# A nanobody against a DUF1214 domain protein

The binder covered a surface of the DUF1214 domain-containing protein from Sphingobium wenxiniae made up of a set of strands, nearby helices and an adjoining loop. It was a nanobody of 113 residues. All structures and outcomes here were computed, with effects on binding inferred from modelled complexes and never measured.

Target sequence: MPLPGQLSVEINMLATAPNCIIPLPDTLNDKVQGDPDTRYFSGYFDLQPGEALRVDVAIPPCTYWMIQTLTHWLEIIPGANYNGATALLSGDGATFWISASDPGHPNWLDTRGRARGAIFFRTLGATATIRPTAQVVMLDRAA

Starting nanobody: QVQLQESGGGLVQPGGSLRLSCAASGTVDDFNTYGWYRQAPGKERELVASIFLDVYKAYAESVEGRFTISRDNVKNTLYLQMNSLKPEDTAMYYCRDKQTNSWGQGTQVTVSS

Modelled complex:
């Protein structure tokens, strides 16, 4: 079954399952106008109330990177993006939190009340393979 | 700053087809999302179709399978191919660069026998 929310892209073009992130297949890379050193990753979130998607990325030296979420209609969610200048890094990478409720952590990708949406990650000039991971977690009870 | 100009609207019979174009000028980022919206008289403007990275597409349920959004990066032009048109598709159609929140002036589509 296709995902809820009217995306025309087959589920395997965004990700193999909800709440995960995969590299953009090479067959699509030829259709995206970008620097040959750019790598794209896509996924989608589909969350229950009180859940967050925790995304962990080890980020090797690279010229530039960015993560953003969009609505399931591929519309901008205000403030739902980070790059190397705006994210809080920890060790050799970063942790992001996709959720409708404040996760109590830095790097919140606020869904603005949405349970579903798209996830995109882009790197330029990465010196090593990047493998973002994602897992659904239950947030503590809101105040 | 992006400027957008739609074209390709007109009068068509039910079951017919039209292709809308939206010429964009200005700086383009590959991480940008674009869309077509429509507004019928007395109704709110609604999203019809979205495109991101030239390959990821989303459609309103009412147009799924009949409309196709696409973008030509060389011409910096957004398209909406509209097939199997119905009277319910009658509206003013607008393109939008969602990152800059820029709108075109609109092009009228009228589907009637």
């Amino acid at each position: 079954m296709p995902l809820p929310g009217q995306l025309s892209v087959e589920i395997n073009m965004l990700a193999t399952a909800p709440n995960c992130i995969i590299p953009l297949p090479d067959t699509l890379n030829d259709k995206v106008q970008g620097d040959p050193d750019t790598r794209y990753f896509s996924g989608y979130f589909d969350l229950q109330p009180g859940e967050a998607l925790r995304v962990d990325v080890a980020i090797p030296p690279c010229t530039y990177w960015m993560i953003q979420t969009l609505t399931h209609w591929l519309e901008i969610i205000p403030g739902a993006n980070y790059n190397g200048a705006t994210a809080l890094l920890s060790g050799d990478g970063a942790t992001f939190w996709i959720s409708a409720s404040d996760p109590g952590h830095p790097n919140w990708l606020d869904t603005r009340g949405r349970a579903r949406g798209a996830i995109f990650f882009r790197t330029l000039g990465a010196t090593a393979t990047i493998r973002p991971t994602a897992q659904v977690v239950m947030l503590d009870r809101a105040a | 700053q992006v400027q957008l100009q739609e074209s390709g609207g007109g009068l068509v019979q039910p079951g017919g087809s039209l292709r809308l174009s939206c010429a964009a000028s200005g700086t383009v980022d590959d991480f940008n999302t674009y869309g077509w919206y429509r507004q019928a008289p007395g109704k709110e403007r609604e999203l019809v179709a979205s495109i991101f990275l030239d390959v990821y597409k989303a459609y309103a349920e009412s147009v799924e399978g009949r409309f196709t959004i696409s973008r030509d990066n060389v011409k910096n032009t957004l398209y909406l191919q509209m097939n199997s048109l119905k009277p319910e598709d009658t509206a003013m159609y607008y393109c939008r660069d969602k990152q800059t929140n820029s709108w075109g002036q609109g092009t009228q589509v009228t589907v009637s026998s």

Residues are numbered sequentially along each chain, without an antibody numbering scheme. Every edit was made in the binder, and each mutant was compared with the baseline, the best design up to that point.

## CDR1 and CDR2 over the strands and helices

On a first look, F31Y/V55M/K57M was predicted to hurt binding badly. Binder F31 had rested against target Y40, M66, Q68, F120 and R122. Binder V55 had met target K31 and V32, and the K57 backbone had hydrogen-bonded to target S8. The mutant could not be placed reliably, so crowding by the added tyrosine hydroxyl remained only a guess.

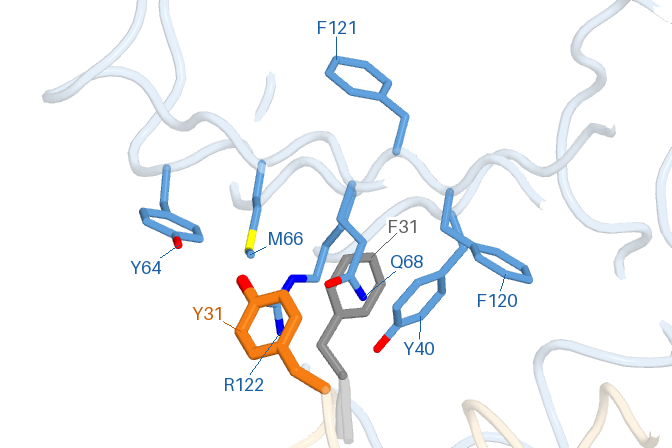
F31Y, laid onto the earlier pose near Y40, M66 and F120, with the old side chain gray, the new one orange and target residues blue. Dashes in these pictures mark polar contacts in a single prediction; the discussion ignores those that don't recur across predictions.

Predicted affinity after V55T/K57T/Q99T stood above that of the baseline. Binder position 55 traded target K31 and V32 for L28, while T57 lost the backbone bond to target S8 and binder A58 picked up contact there. Position 99 still only grazed target I76. These small shifts did not clearly explain the gain. The mutant became the baseline.

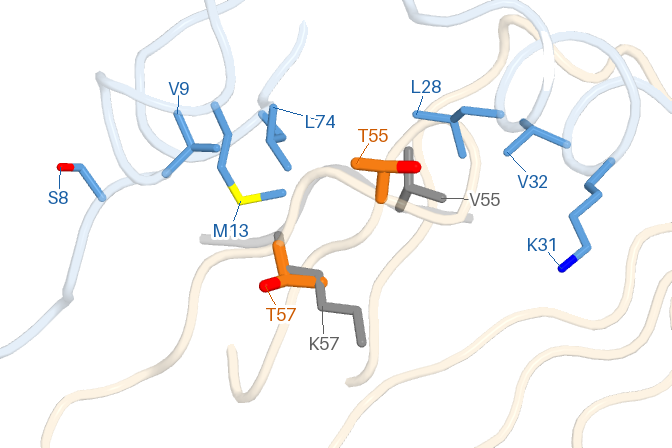
V55T and K57T with target S8, L28, K31 and V32.

Modeling suggested that, upon D30L/F31M/Y56F, the binder lost much of its affinity. Binder D30 had formed a salt bridge with target R122 and a hydrogen bond to Y40, neither possible for a leucine side chain. The F31 ring also disappeared, as did the Y56 hydroxyl, in a residue that had bonded to target S42 and the M13 backbone. No dependable pose emerged to separate these effects.

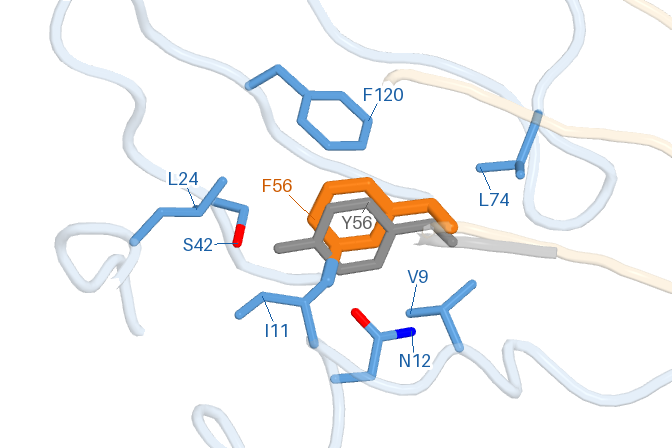
Y56F with target I11, L24, S42 and F120.

F31M/T33V/T55I was probably a worse binder, by the prediction. Binder M31 kept only target M66 and R122 from the ring's broad footprint. V33 exchanged a hydrogen bond to the target L74 backbone for nonpolar contact with L70 and L74, and I55 reached target L24, K31 and V32. Since both gained packing, the flexible methionine was the likeliest liability.

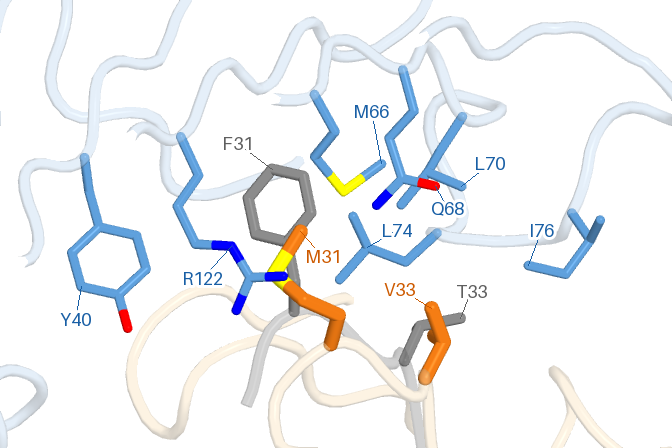
F31M and T33V with target M66, L70, L74 and R122.

D29T/F31Y/D54E seemed, in the model, to damage binding severely. Threonine removed the charge with which binder D29 had paired with target R122, while D54 had only brushed target V32. As with the earlier tyrosine at 31, no trustworthy pose was found, which cast suspicion on that edit without isolating it.

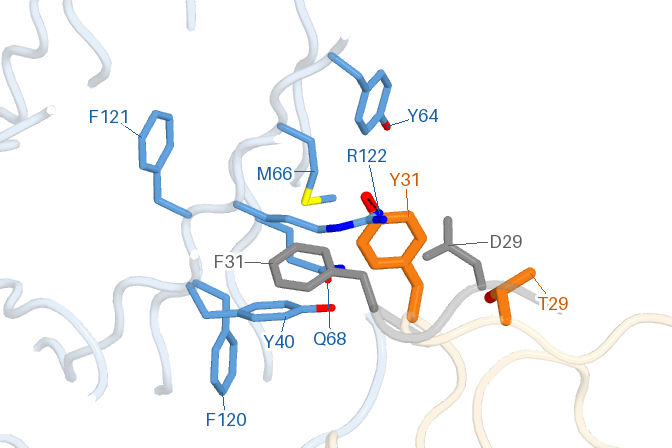
F31Y and D29T with target Y40, M66, F120 and R122.

## The target loop and the neighboring strands

After T33V/F52I/K98Q, computed affinity exceeded the baseline's. Binder Q98 gave up lysine's salt bridge with target E75 but hydrogen-bonded to the backbone of L74 and I76. Binder V33 lay against target L70 and I76, and S50 took up the bond to L74 that T33 had made. The smaller I52 kept only target F120, which binder L53 now also reached. The loop may have suited an amide that could both donate and accept hydrogen bonds, though the credit was shared. All three edits were carried forward.

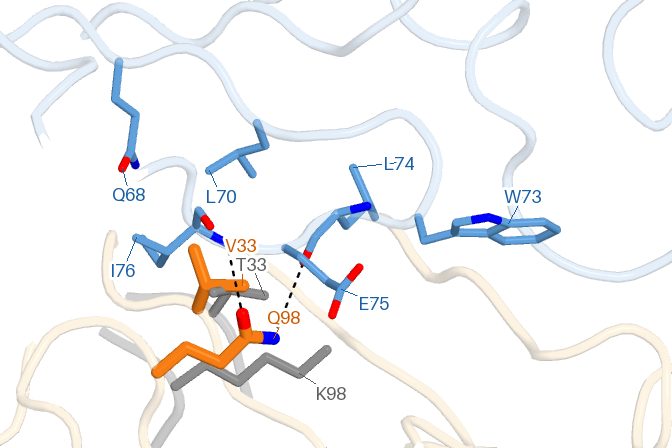
K98Q and T33V with target L70, L74, E75 and I76.

With F31H/S50W/Y59T, modeling indicated a large loss of affinity. Histidine put a smaller, more polar ring at binder position 31. Tryptophan brought great bulk where binder S50 had bonded to the backbone of target W73 and L74, whereas Y59 had been marginal. Either of the first two edits could have been responsible, but the model gave no credible pose to inspect.

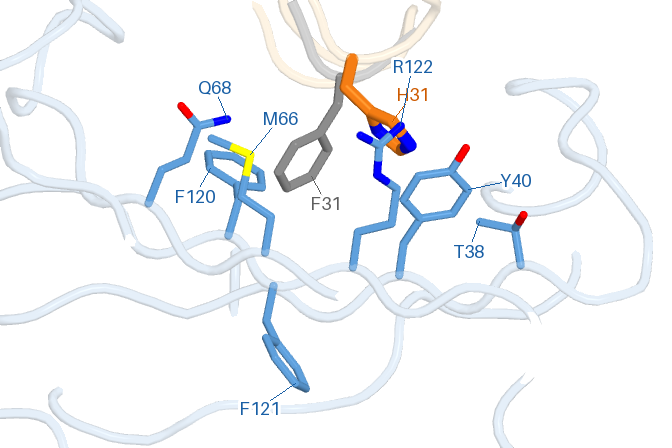
F31H, laid onto the earlier pose, with target Y40, M66, Q68 and F120.

The prediction marked F31S/T57D/T99S as a far worse binder. Neither S31 nor S99 held steady contact with the target, and D57 stayed peripheral. Binder D29 lost its salt bridge to target R122, although D30 and N32 found new hydrogen bonds. Removing the large ring probably unsettled CDR1 on the strands.

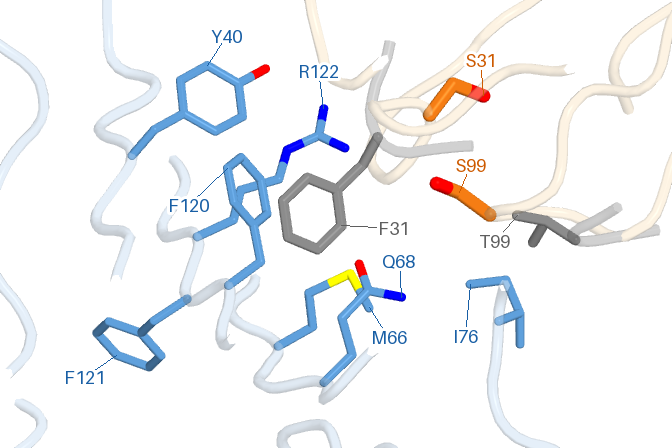
F31S and T99S with target M66, I76, F120 and R122.

## CDR2 and the patch around target F120

Y56F appeared, by computation, to help binding. In this baseline, binder Y56 had touched target L14, L24 and F120 with no hydrogen bond remaining. F56 kept L24 and F120 and exchanged L14 for I11 and S42. Burying an unpaired hydroxyl is costly, which plausibly explained the benefit of removing it. The edit stood alone, so it earned the credit and joined the baseline.

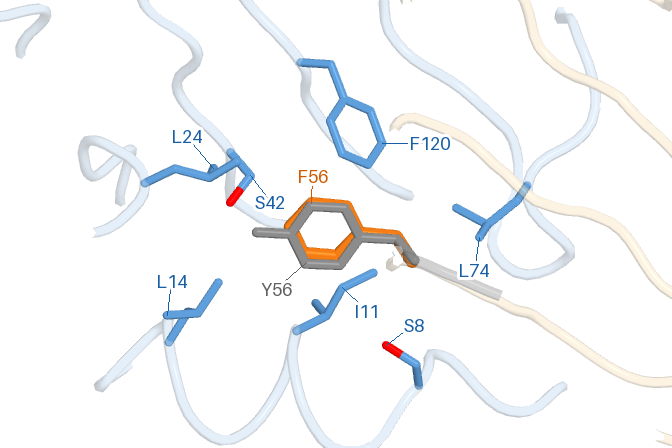
Y56F with target I11, L14, L24, S42 and F120.

Modelled affinity after D30V/S50D/Y59S fell below the baseline's. Binder V30 touched target V32 and Y40 but lost the salt bridge to R122 and the hydrogen bond to Y40. Binder D50 lost serine's bonds to the loop backbone, perhaps because a carboxylate cannot donate to carbonyls, and binder Y37 let go of target E75. Position 59 remained marginal.

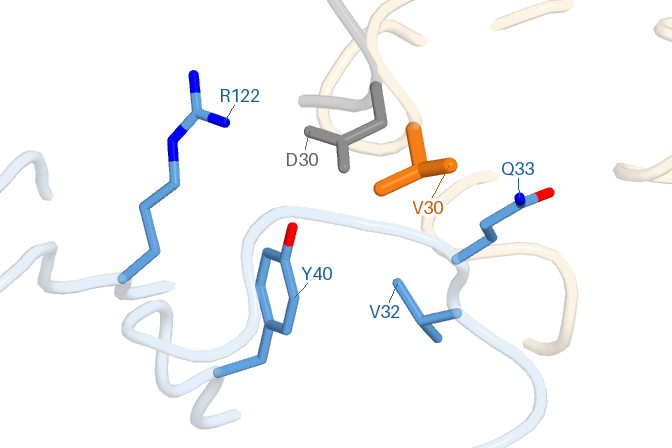
D30V with target V32, Y40 and R122.

Upon V33T/L53D/T55N, the models suggested, the binder lost a great deal of affinity. Its pose shifted. Binder D53 abandoned leucine's nonpolar contacts with target V32, Y40 and F120, and instead bonded to Y40 and R122. Meanwhile binder D29 lost its salt bridge and D30 its hold on Y40, so the new acid apparently displaced existing interactions. T33 lost target L70, and N55 made little contact.

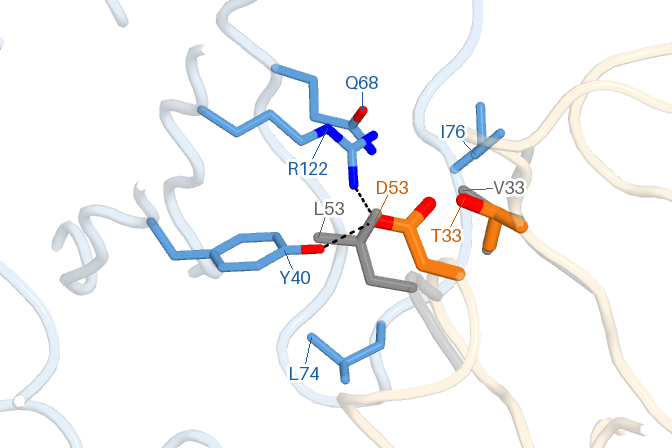
L53D and V33T, with the old binder laid onto the new pose, near target Y40, I76 and R122.

L53P/T55G/F56L was probably a much worse binder, according to the model. Binder P53 met only target R122, G55 scarcely reached the helix, and L56 kept target F120 but traded I11, L24 and S42 for L28. The pose shifted here too, breaking the same D29 and D30 interactions. Proline restricts a backbone and glycine loosens it, so CDR2 may have lost shape as well as bulk.

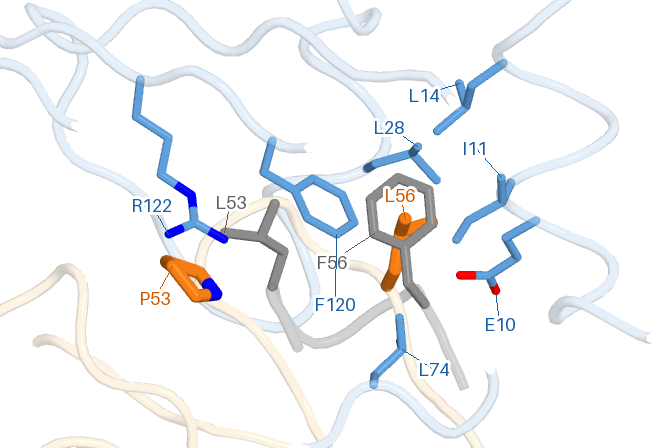
F56L and L53P with target I11, L28, F120 and R122.

Y34L/L53I/T55I was predicted to strengthen binding. Binder T55 had only skimmed target L28, whereas I55 nestled against L24, L28 and V32. I53 retained leucine's partners, and position 34 had no stable target contact before or after. Better filling of the hydrophobic patch by I55 was the simplest reading, although the same edit had lost ground when accompanied by F31M and T33V. This mutant became the baseline.

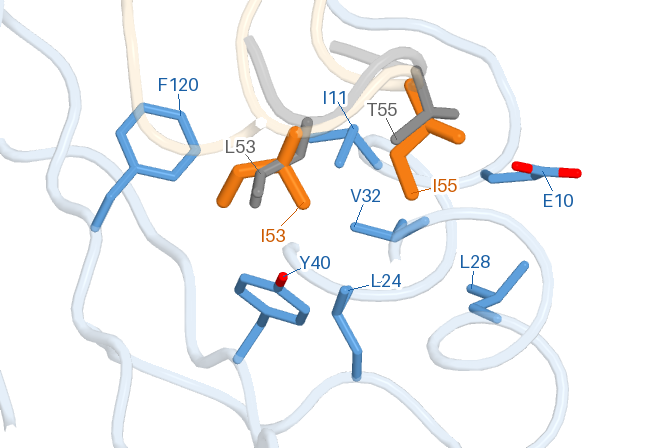
T55I and L53I with target L24, L28, V32, Y40 and F120.

Expected affinity after D30I/D54F/F56L stood far below the baseline's. Binder I30 lost the polar bonds to target Y40 and R122, and L56 gained target L14 but gave up I11, L24 and S42. F54 added target K31, while binder I55 slipped off V32. Extra hydrophobic surface evidently did not make up for the missing charge and the ring at 56.

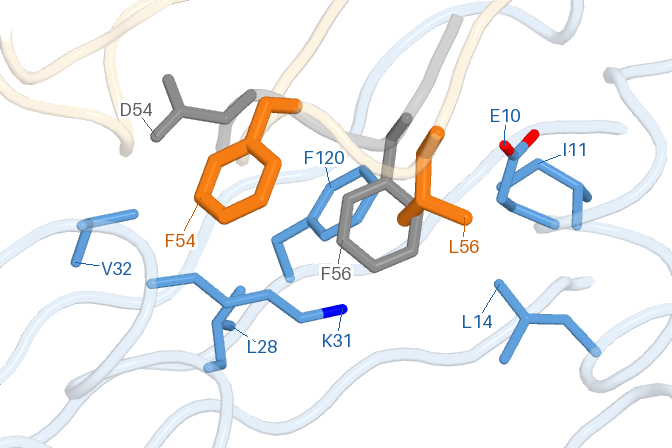
F56L and D54F with target I11, L14, K31, V32 and F120.

## Polar contacts along the loop and strands

Modeling suggested that I52L/T57K/Q98M cost the binder affinity. Binder L52 still met target F120, and position 57 stayed at the fringe. M98 lay beside target E75 but lost glutamine's bonds to the backbone of L74 and I76. Binder Y37 and S50 also lost hydrogen bonds, to target E75 and L74 respectively, hinting that Q98 supported a wider network.

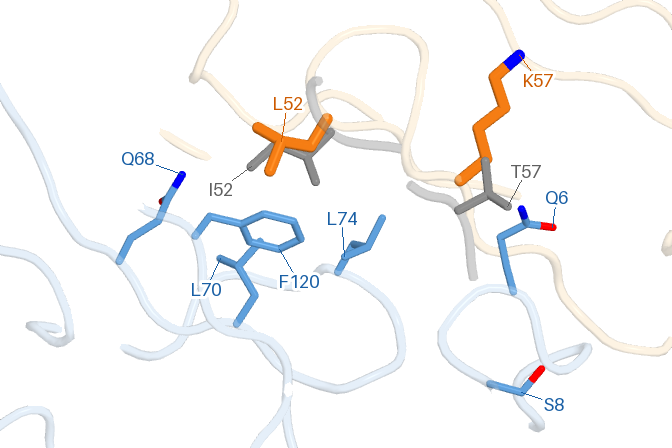
I52L and T57K with target L70, L74 and F120.

V33T/T57R/Q98I came out as a far worse binder in the prediction. Binder T33 regained its bond to the target L74 backbone but left L70 and I76, and R57 made only glancing contacts. I98, like methionine, lacked the amide, and the same Y37 and S50 bonds vanished. The repetition strengthened the case for glutamine.

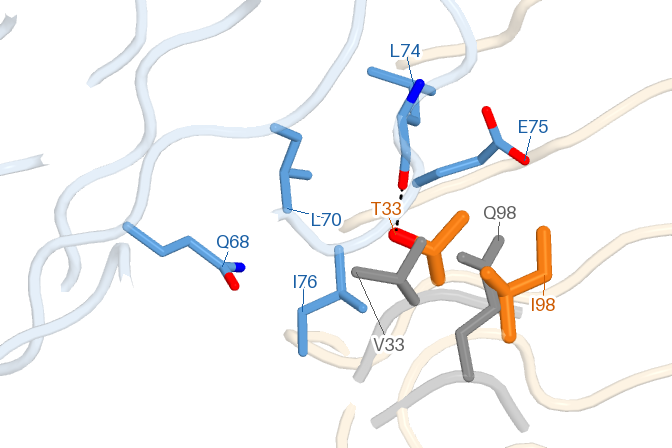
V33T and Q98I with target L70, L74, E75 and I76.

F31N/I53S/I55V seemed, from the computed complex, to hurt binding greatly. Binder N31 hydrogen-bonded to target Y64 and R122, and S53 to R122, but both surrendered their nonpolar packing. V55 no longer reached target L24 or L28, and binder D30 lost its salt bridge. New hydrogen bonds appeared to be poor payment for uncovering hydrophobic surface.

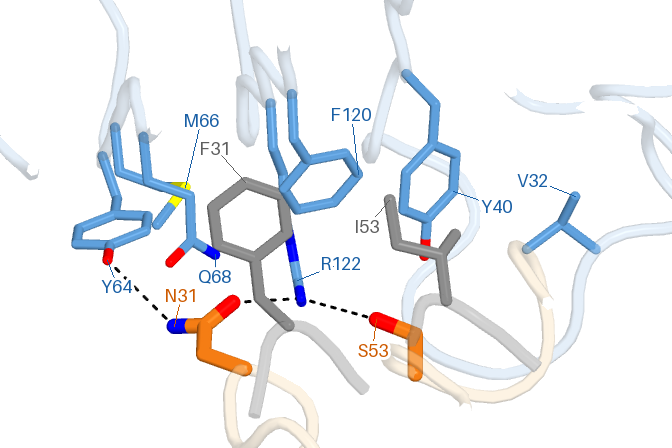
F31N and I53S with target V32, Y40, Y64, F120 and R122.

## The whole interface

The best design carried T33V/Y34L/F52I/L53I/V55I/Y56F/K57T/K98Q/Q99T relative to the start. It was predicted to bind far better, with a confidently modelled interface.

Final nanobody: QVQLQESGGGLVQPGGSLRLSCAASGTVDDFNVLGWYRQAPGKERELVASIIIDIFTAYAESVEGRFTISRDNVKNTLYLQMNSLKPEDTAMYYCRDQTTNSWGQGTQVTVSS

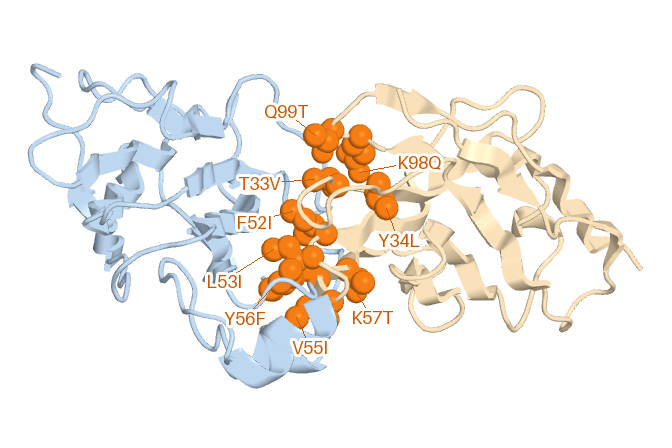
The final complex, with the target pale blue, the binder pale orange and side chains that differ from the start as orange spheres.

On the target's strands, the predictions favored phenylalanine at binder position 31, against M66, Q68 and F120, with aspartates at 29 and 30 pairing with target R122. Every mutant that replaced one of these fared worse, though always alongside other edits.

Across target I11, L24, L28, V32 and F120, they favored a hydrophobic CDR2, with isoleucines at 52, 53 and 55 and phenylalanine at 56. Only the preference for F56 over tyrosine was isolated.

At the target loop, they favored S50 and Q98 as partners for the backbone, Y37 bonding to target E75, and V33 against target L70 and I76. Binder positions 57, 59 and 99 made little contact.

The predictions argued against polar residues or proline at 53, leucine at 56, bulk or charge at 50, and nonpolar replacements at 30 or 98.